The target is a bacterial YciI family protein.

Target sequence: MPQYMLLLYAPDVDEAGRAERWAEMPLWTEVTDSLREAGLLVANAPLHGVETATTVRVRGDETELTDGPFTVTKEILAGFYILECTGLDEALTHAARLPTARYGSVEVRPVMGVGELPATGPVTGSSEP

Starting binder sequence: SKEEIIAYLEKAEEEGIETVPEDIREKIRDYFVENGYAFSFADDEKMSGAEIKAMLEVLLKSR

The predicted pose of the binder on its target:
């Protein structure tokens, strides 16, 4: 089955908003467990906050390091899922169940060739060295 | 472990501490990732009292 990246974006919020997001963990767990039980979940993780980001560029032989994300946006990348779905419509259905779809955004993008070394189709249990 | 996280957060709430040591932040990350939470952690060394309280309620409920 093809793989889809779900990129989770949300606006920055104050202390009350952050507390509400922590209180939503059971909703996240419910969705994630259902995807895992259906065998659709390849990977997921929250990311550390944007203040921990470092951007690396190499120009010629020169490595440039810049604090922060590659770009400044209203919504901040906060986490991701990789799912195995039959197609985009299914992936969008799952994305709509996530809390960030309501107060932020979920960007859904197919994973090209599953990015794996020897095969051109989906990679089951893909691993990196 | 979950118990270590709870112990620290209860102490922090009781004492009004808003600083979260890096080893506790790592344990929080590992716990939430393991339990399917896929949203960004605040990597700030500080957590507000409201955030500590909300996180404690979630952790205690999932015991």
């Amino acid at each position: 089955m093809p793989q889809y990246m779900l990129l989770l974006y949300a606006p920055d919020v104050d202390e009350a908003g952050r507390a509400e997001r922590w209180a939503e963990m059971p909703l996240w767990t419910e969705v994630t467990d259902s995807l895992r039980e259906a065998g659709l979940l390849v990977a997921n993780a929250p990311l550390h906050g944007v203040e921990t980001a470092t951007t690396v560029r190499v120009r010629g032989d020169e490595t440039e390091l810049t604090d922060g994300p590659f770009t400044v946006t209203k919504e901040i990348l906060a986490g991701f899922y990789i799912l195995e779905c039959t197609g985009l419509d299914e992936a969008l259905t799952h994305a709509a169940r996530l809390p960030t779809a309501r107060y932020g955004s979920v960007e859904v993008r197919p994973v090209m060739g599953v990015g794996e070394l020897p095969a051109t189709g989906p990679v089951t249990g893909s691993s990196e060295p | 472990s979950k118990e270590e996280i709870i112990a620290y957060l209860e102490k922090a709430e009781e004492e009004g501490i808003e600083t979260v040591p890096e080893d506790i932040r790592e344990k929080i990350r590992d716990y939430f990732v393991e339990n399917g939470y896929a949203f960004s952690f605040a990597d700030d060394e500080k957590m507000s009292g409201a955030e500590i309280k909300a996180m404690l309620e979630v952790l205690l409920k999932s015991r």

All structures and changes in binding described here are computed predictions, not measurements.

## Round 1: Position 55

In the binder's M55I variant, predicted recognition of the target is greatly improved over the starting design. Both side chains rest against target W22 from the third helix, and binder F41 loses a backbone hydrogen bond to target L47, so the contacts do not explain the gain. The stiffer isoleucine may simply fit the indole ring better. M55I is carried forward.

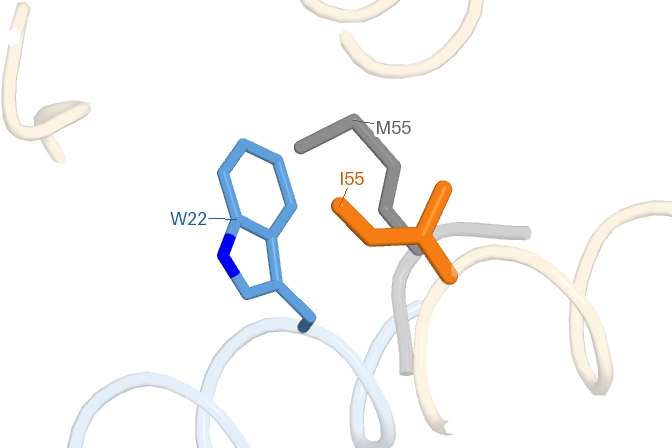
M55I beside target W22, with the old side chain gray, the new one orange and target residues blue. Dashes in these pictures mark polar contacts in a single prediction; only those that persist from model to model count as bonds in the text.

## Round 2: Positions 37 and 54

Predicted affinity following Y37F+A54V turns out far lower than for the running best. Without its hydroxyl, loop residue 37 loses its hydrogen bond and packing with target R21. V54 extends from target A19 to W22 and A23, while binder V58 leaves A23, perhaps through crowding. Neither edit can be blamed alone, and both are dropped.

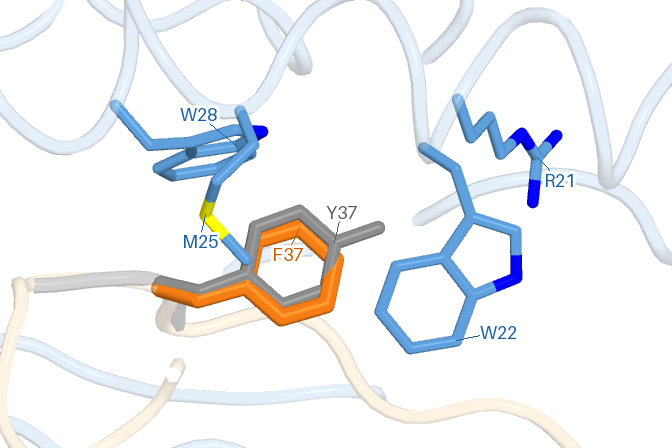
Y37F with target R21, W22, M25 and W28.

## Round 3: Position 47

What happens to modelled binding with M47L is that it stays about level. Methionine and leucine alike only graze target W22 from this loop position, which may be why the exchange matters little. The running best is unchanged.

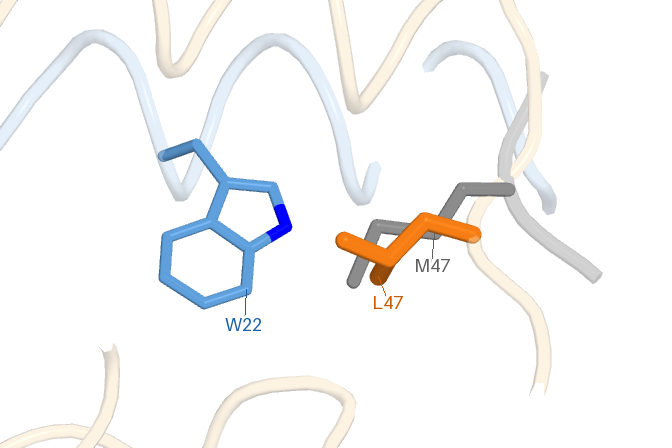
M47L near target W22.

## Round 4: Position 39

F39Y probably causes a large impairment of binding. The binder's loop phenylalanine sits among target A10, R21, W28, A78 and T100, whereas the tyrosine variant cannot be placed reliably. This largely nonpolar site may offer no partner for a hydroxyl. F39 stays.

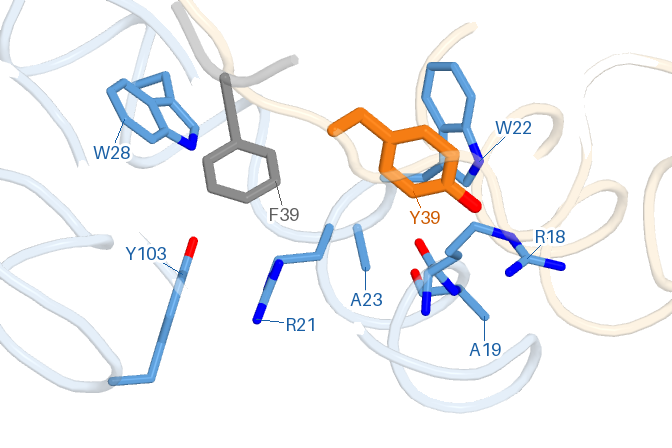
F39Y laid onto the earlier design's pose, with target R18, A19, R21, W22, A23, W28 and Y103.

## Round 5: Position 39 again

Predicted binding strength for the F39W variant seems lower than for the running best. Tryptophan gives up target A10, W28, A78 and T100 and lies along R18, R21 and W22 instead. The larger ring apparently does not fit the phenylalanine's site in this design, and the edit is set aside.

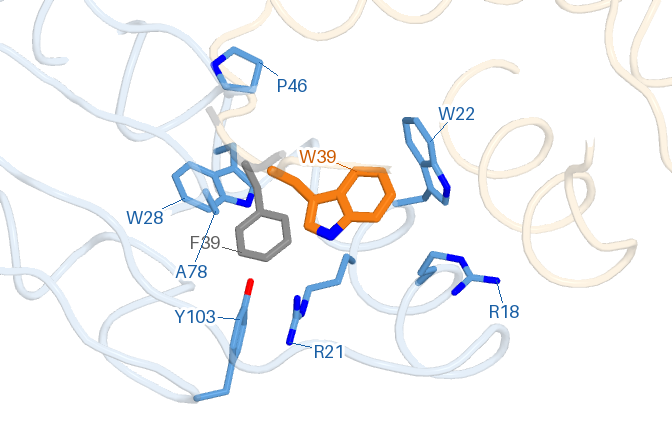
F39W with target R18, R21, W22, W28, P46, A78 and Y103.

## Round 6: Position 51

Per the model, E51Y probably impairs recognition severely. From the third helix, binder E51 forms a salt bridge with target R18, hydrogen-bonds to W22 and touches A19. Tyrosine removes the charge and adds bulk, plausibly explaining why no dependable binding arrangement emerges. The glutamate is retained.

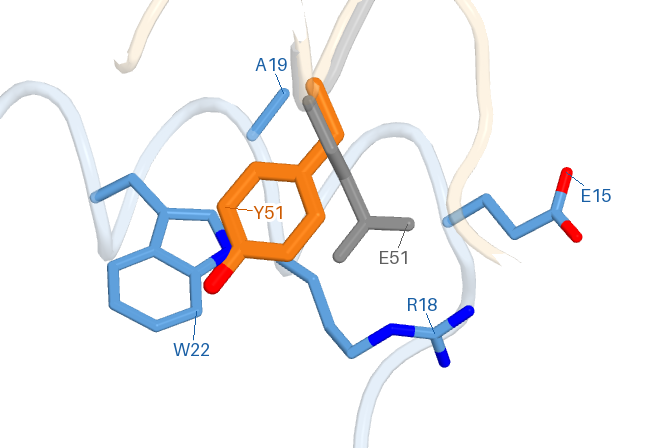
E51Y laid onto the earlier design's pose, with target E15, R18, A19 and W22.

## Round 7: Positions 29 and 51

In the R29L+E51G variant, predicted recognition is far poorer than in the running best, and the binder's placement is uncertain. Binder R29 only brushes target H48, so suspicion falls on glycine, which removes the salt bridge to R18 and may loosen the helix. The effects are not separated, and both edits are discarded.

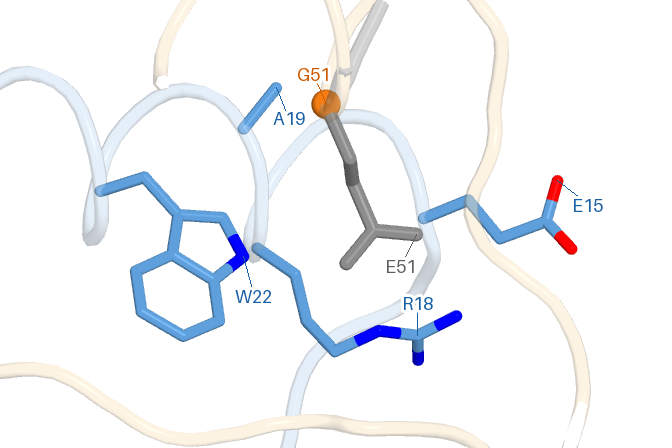
E51G laid onto the earlier design's pose, with target E15, R18, A19 and W22.

## Round 8: Positions 28, 38 and 51

Computed affinity following I28K+A38L+E51D turns out much lower, again without a trustworthy complex. Lysine puts a charge where binder I28 meets target W22, leucine adds branched bulk where A38 meets target W28 and Y81, and aspartate shortens the reach toward target R18. Any could contribute, and none is kept.

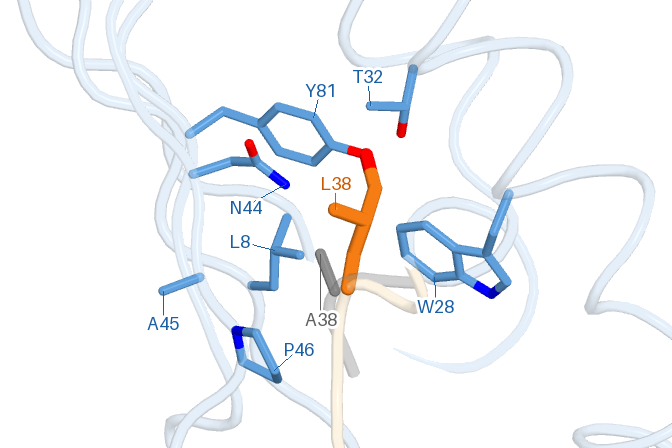
A38L with target L8, W28, T32, N44, A45, P46 and Y81.

## Round 9: Positions 37, 38 and 41

With Y37F+A38M+F41G, predicted binding goes up. M38 retains alanine's contacts with target W28 and Y81 and reaches L8, N44, A45, P46, G79 and F80, as a flexible chain filling a pocket might. G41 surrenders most of the old ring's packing, while F37 loses its hydrogen bond but gains target W22. Binder F39 moves away from target A10, A78 and T100 toward R18 and W22. Pocket filling is an attractive explanation, though no edit is isolated. All three enter the running best.

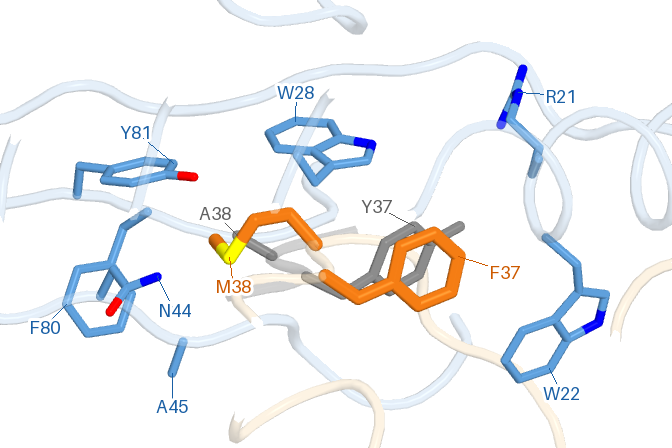
A38M and Y37F with target R21, W22, W28, N44, A45, F80 and Y81.

## Round 10: Positions 10, 39 and 47

E10K+F39W+M47L probably brings a large impairment of binding. Binder position 10 has no stable target contact before or after, W39 keeps target R18, R21 and W22, and L47 keeps W22. Elsewhere, contacts are both gained and lost, including the loss of binder I28 against W22. These shifts do not clearly account for the drop, and the set is dropped.

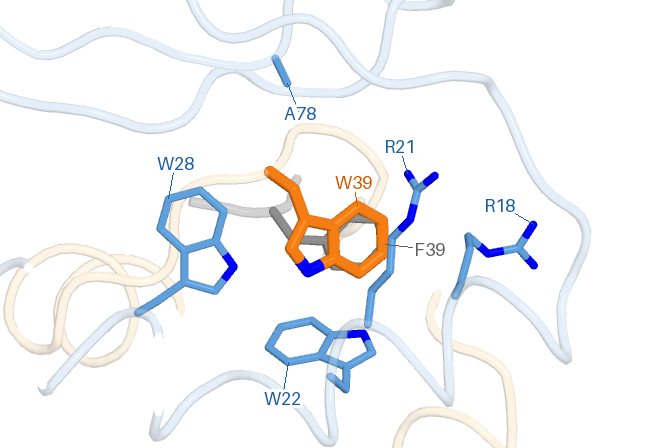
F39W with target R18, R21, W22, W28 and A78.

## Round 11: Positions 33, 36 and 40

Modelled binding strength for V33Y+G36N+S40H seems far lower than for the running best. Y33 still meets target P46. N36 exchanges glycine's backbone hydrogen bond to target T32 for a bond to R36, and H40 spreads over target P46 through G49 but loses serine's bond to the L47 backbone. The small original residues may suit this close approach better, although the cause is unresolved. No edit is retained.

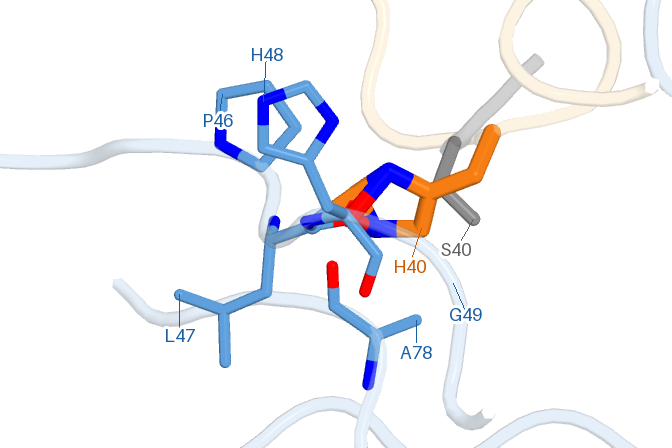
S40H with target P46, L47, H48, G49 and A78.

## Round 12: Positions 35 and 39

Per the model, N35R+F39W probably enhances recognition. Both residues keep their predecessors' partners: target M25 and T29 for R35, and R18, R21 and W22 for W39. The gains lie nearby, where target R18 acquires a hydrogen bond to the binder's G41 backbone and a salt bridge with binder D44. Given rounds 5 and 10, tryptophan's value appears to depend on its surroundings, and arginine may contribute. The pair is carried forward.

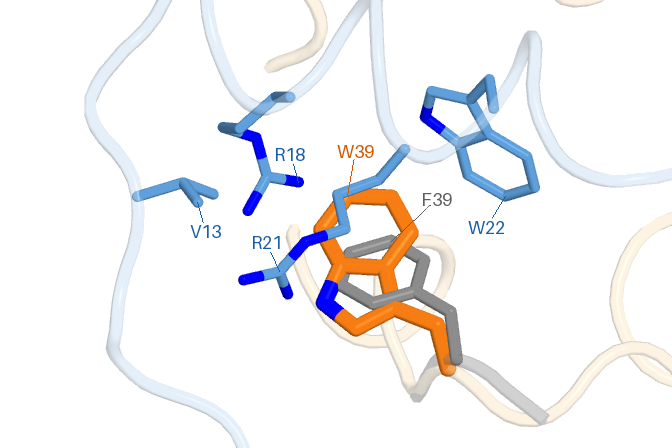
F39W with target V13, R18, R21 and W22.

## Round 13: Position 43

In the D43Y variant, predicted recognition is much poorer than in the running best. The loop aspartate hydrogen-bonds to target H48 and the G49 backbone, whereas tyrosine abandons both for W22, and binder G41 loses its bond to target R18. These polar links seem to outweigh any relief from moving a negative charge away from target E51. D43 stays.

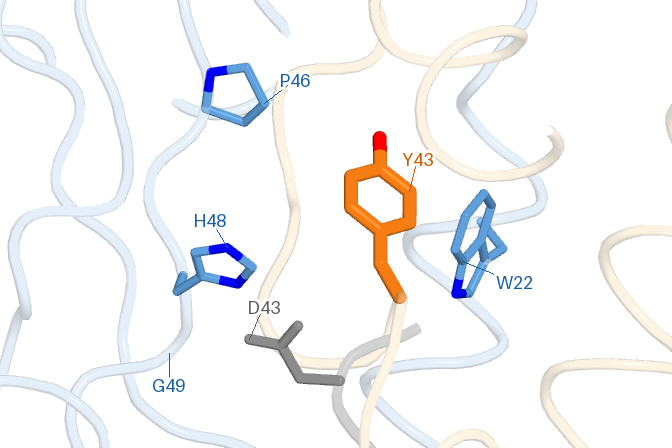
D43Y with target W22, P46, H48 and G49.

## Round 14: Position 37

Predicted affinity following F37L turns out higher. Leucine keeps target W22 and M25 but releases R21 and W28, while binder M38 regains target N44 and the G41 bond to target R18 disappears. The contacts alone do not explain the gain, though a smaller hydrophobic residue may let the loop settle more comfortably. F37L joins the running best.

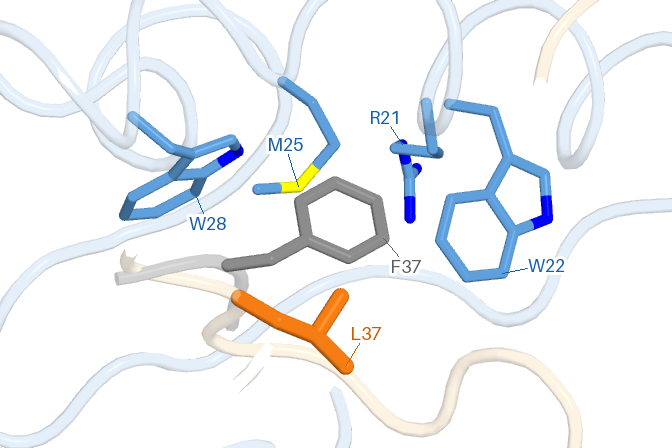
F37L with target R21, W22, M25 and W28.

## Round 15: Position 34

With E34D, computed binding essentially stays put. This residue in the second helix hydrogen-bonds to target R36 through its backbone, a link that survives the shorter side chain. The running best keeps E34.

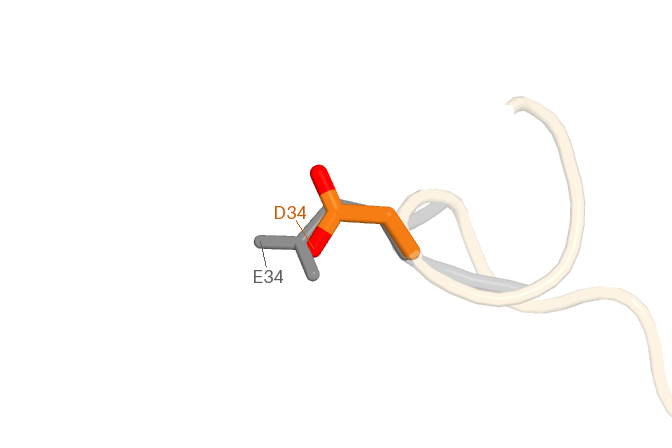
E34D, with no target residue close enough to be drawn.

## Round 16: Positions 35, 43 and 51

R35Q+D43N+E51D probably causes a large impairment, and the modelled binder shifts position. Q35 preserves the backbone bond to target T29, but N43 loses the bonds to target H48 and G49. D51 keeps the salt bridge to target R18 and the bond to W22, yet loses its packing against both. Conservative changes thus seem costly in combination, and none is kept.

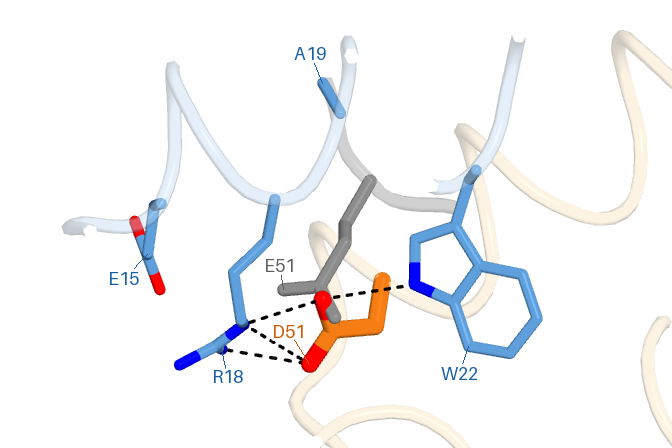
E51D with target E15, R18, A19 and W22.

## The resulting design

The best design overall comes from round 14 and carries N35R+Y37L+A38M+F39W+F41G+M55I relative to the start. It is predicted to bind far better, with a confidently modelled interface.

Final binder sequence: SKEEIIAYLEKAEEEGIETVPEDIREKIRDYFVERGLMWSGADDEKMSGAEIKAILEVLLKSR

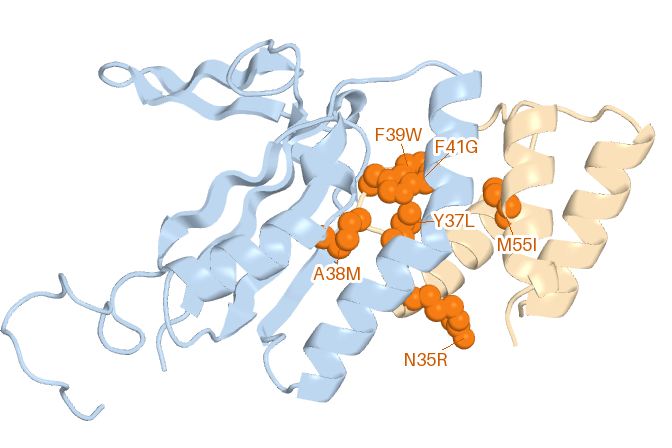
The final complex, with the target pale blue, the binder pale orange and side chains that differ from the start as orange spheres.

The predictions favor a hydrophobic surface around target W22 and M25, supplied by binder I28, F32, L37, I55 and V58. Isoleucine at 55 and leucine at 37 each have support from a single edit. Methionine at 38, supported only in combination, reaches the pocket lined by target L8, W28 and Y81. Position 39 appears to want an aromatic ring without a hydroxyl, with tryptophan favored only alongside R35 in the remodelled loop.

The predictions also favor two acidic anchors: binder E51 against target R18 and W22, and binder D43 against target H48 and G49. Every variant replacing either fares far worse. Conservative changes at binder positions 34 and 47 look neutral on their own, whereas tyrosine at 39, 43 or 51, and jointly enlarging 33, 36 and 40, are best avoided.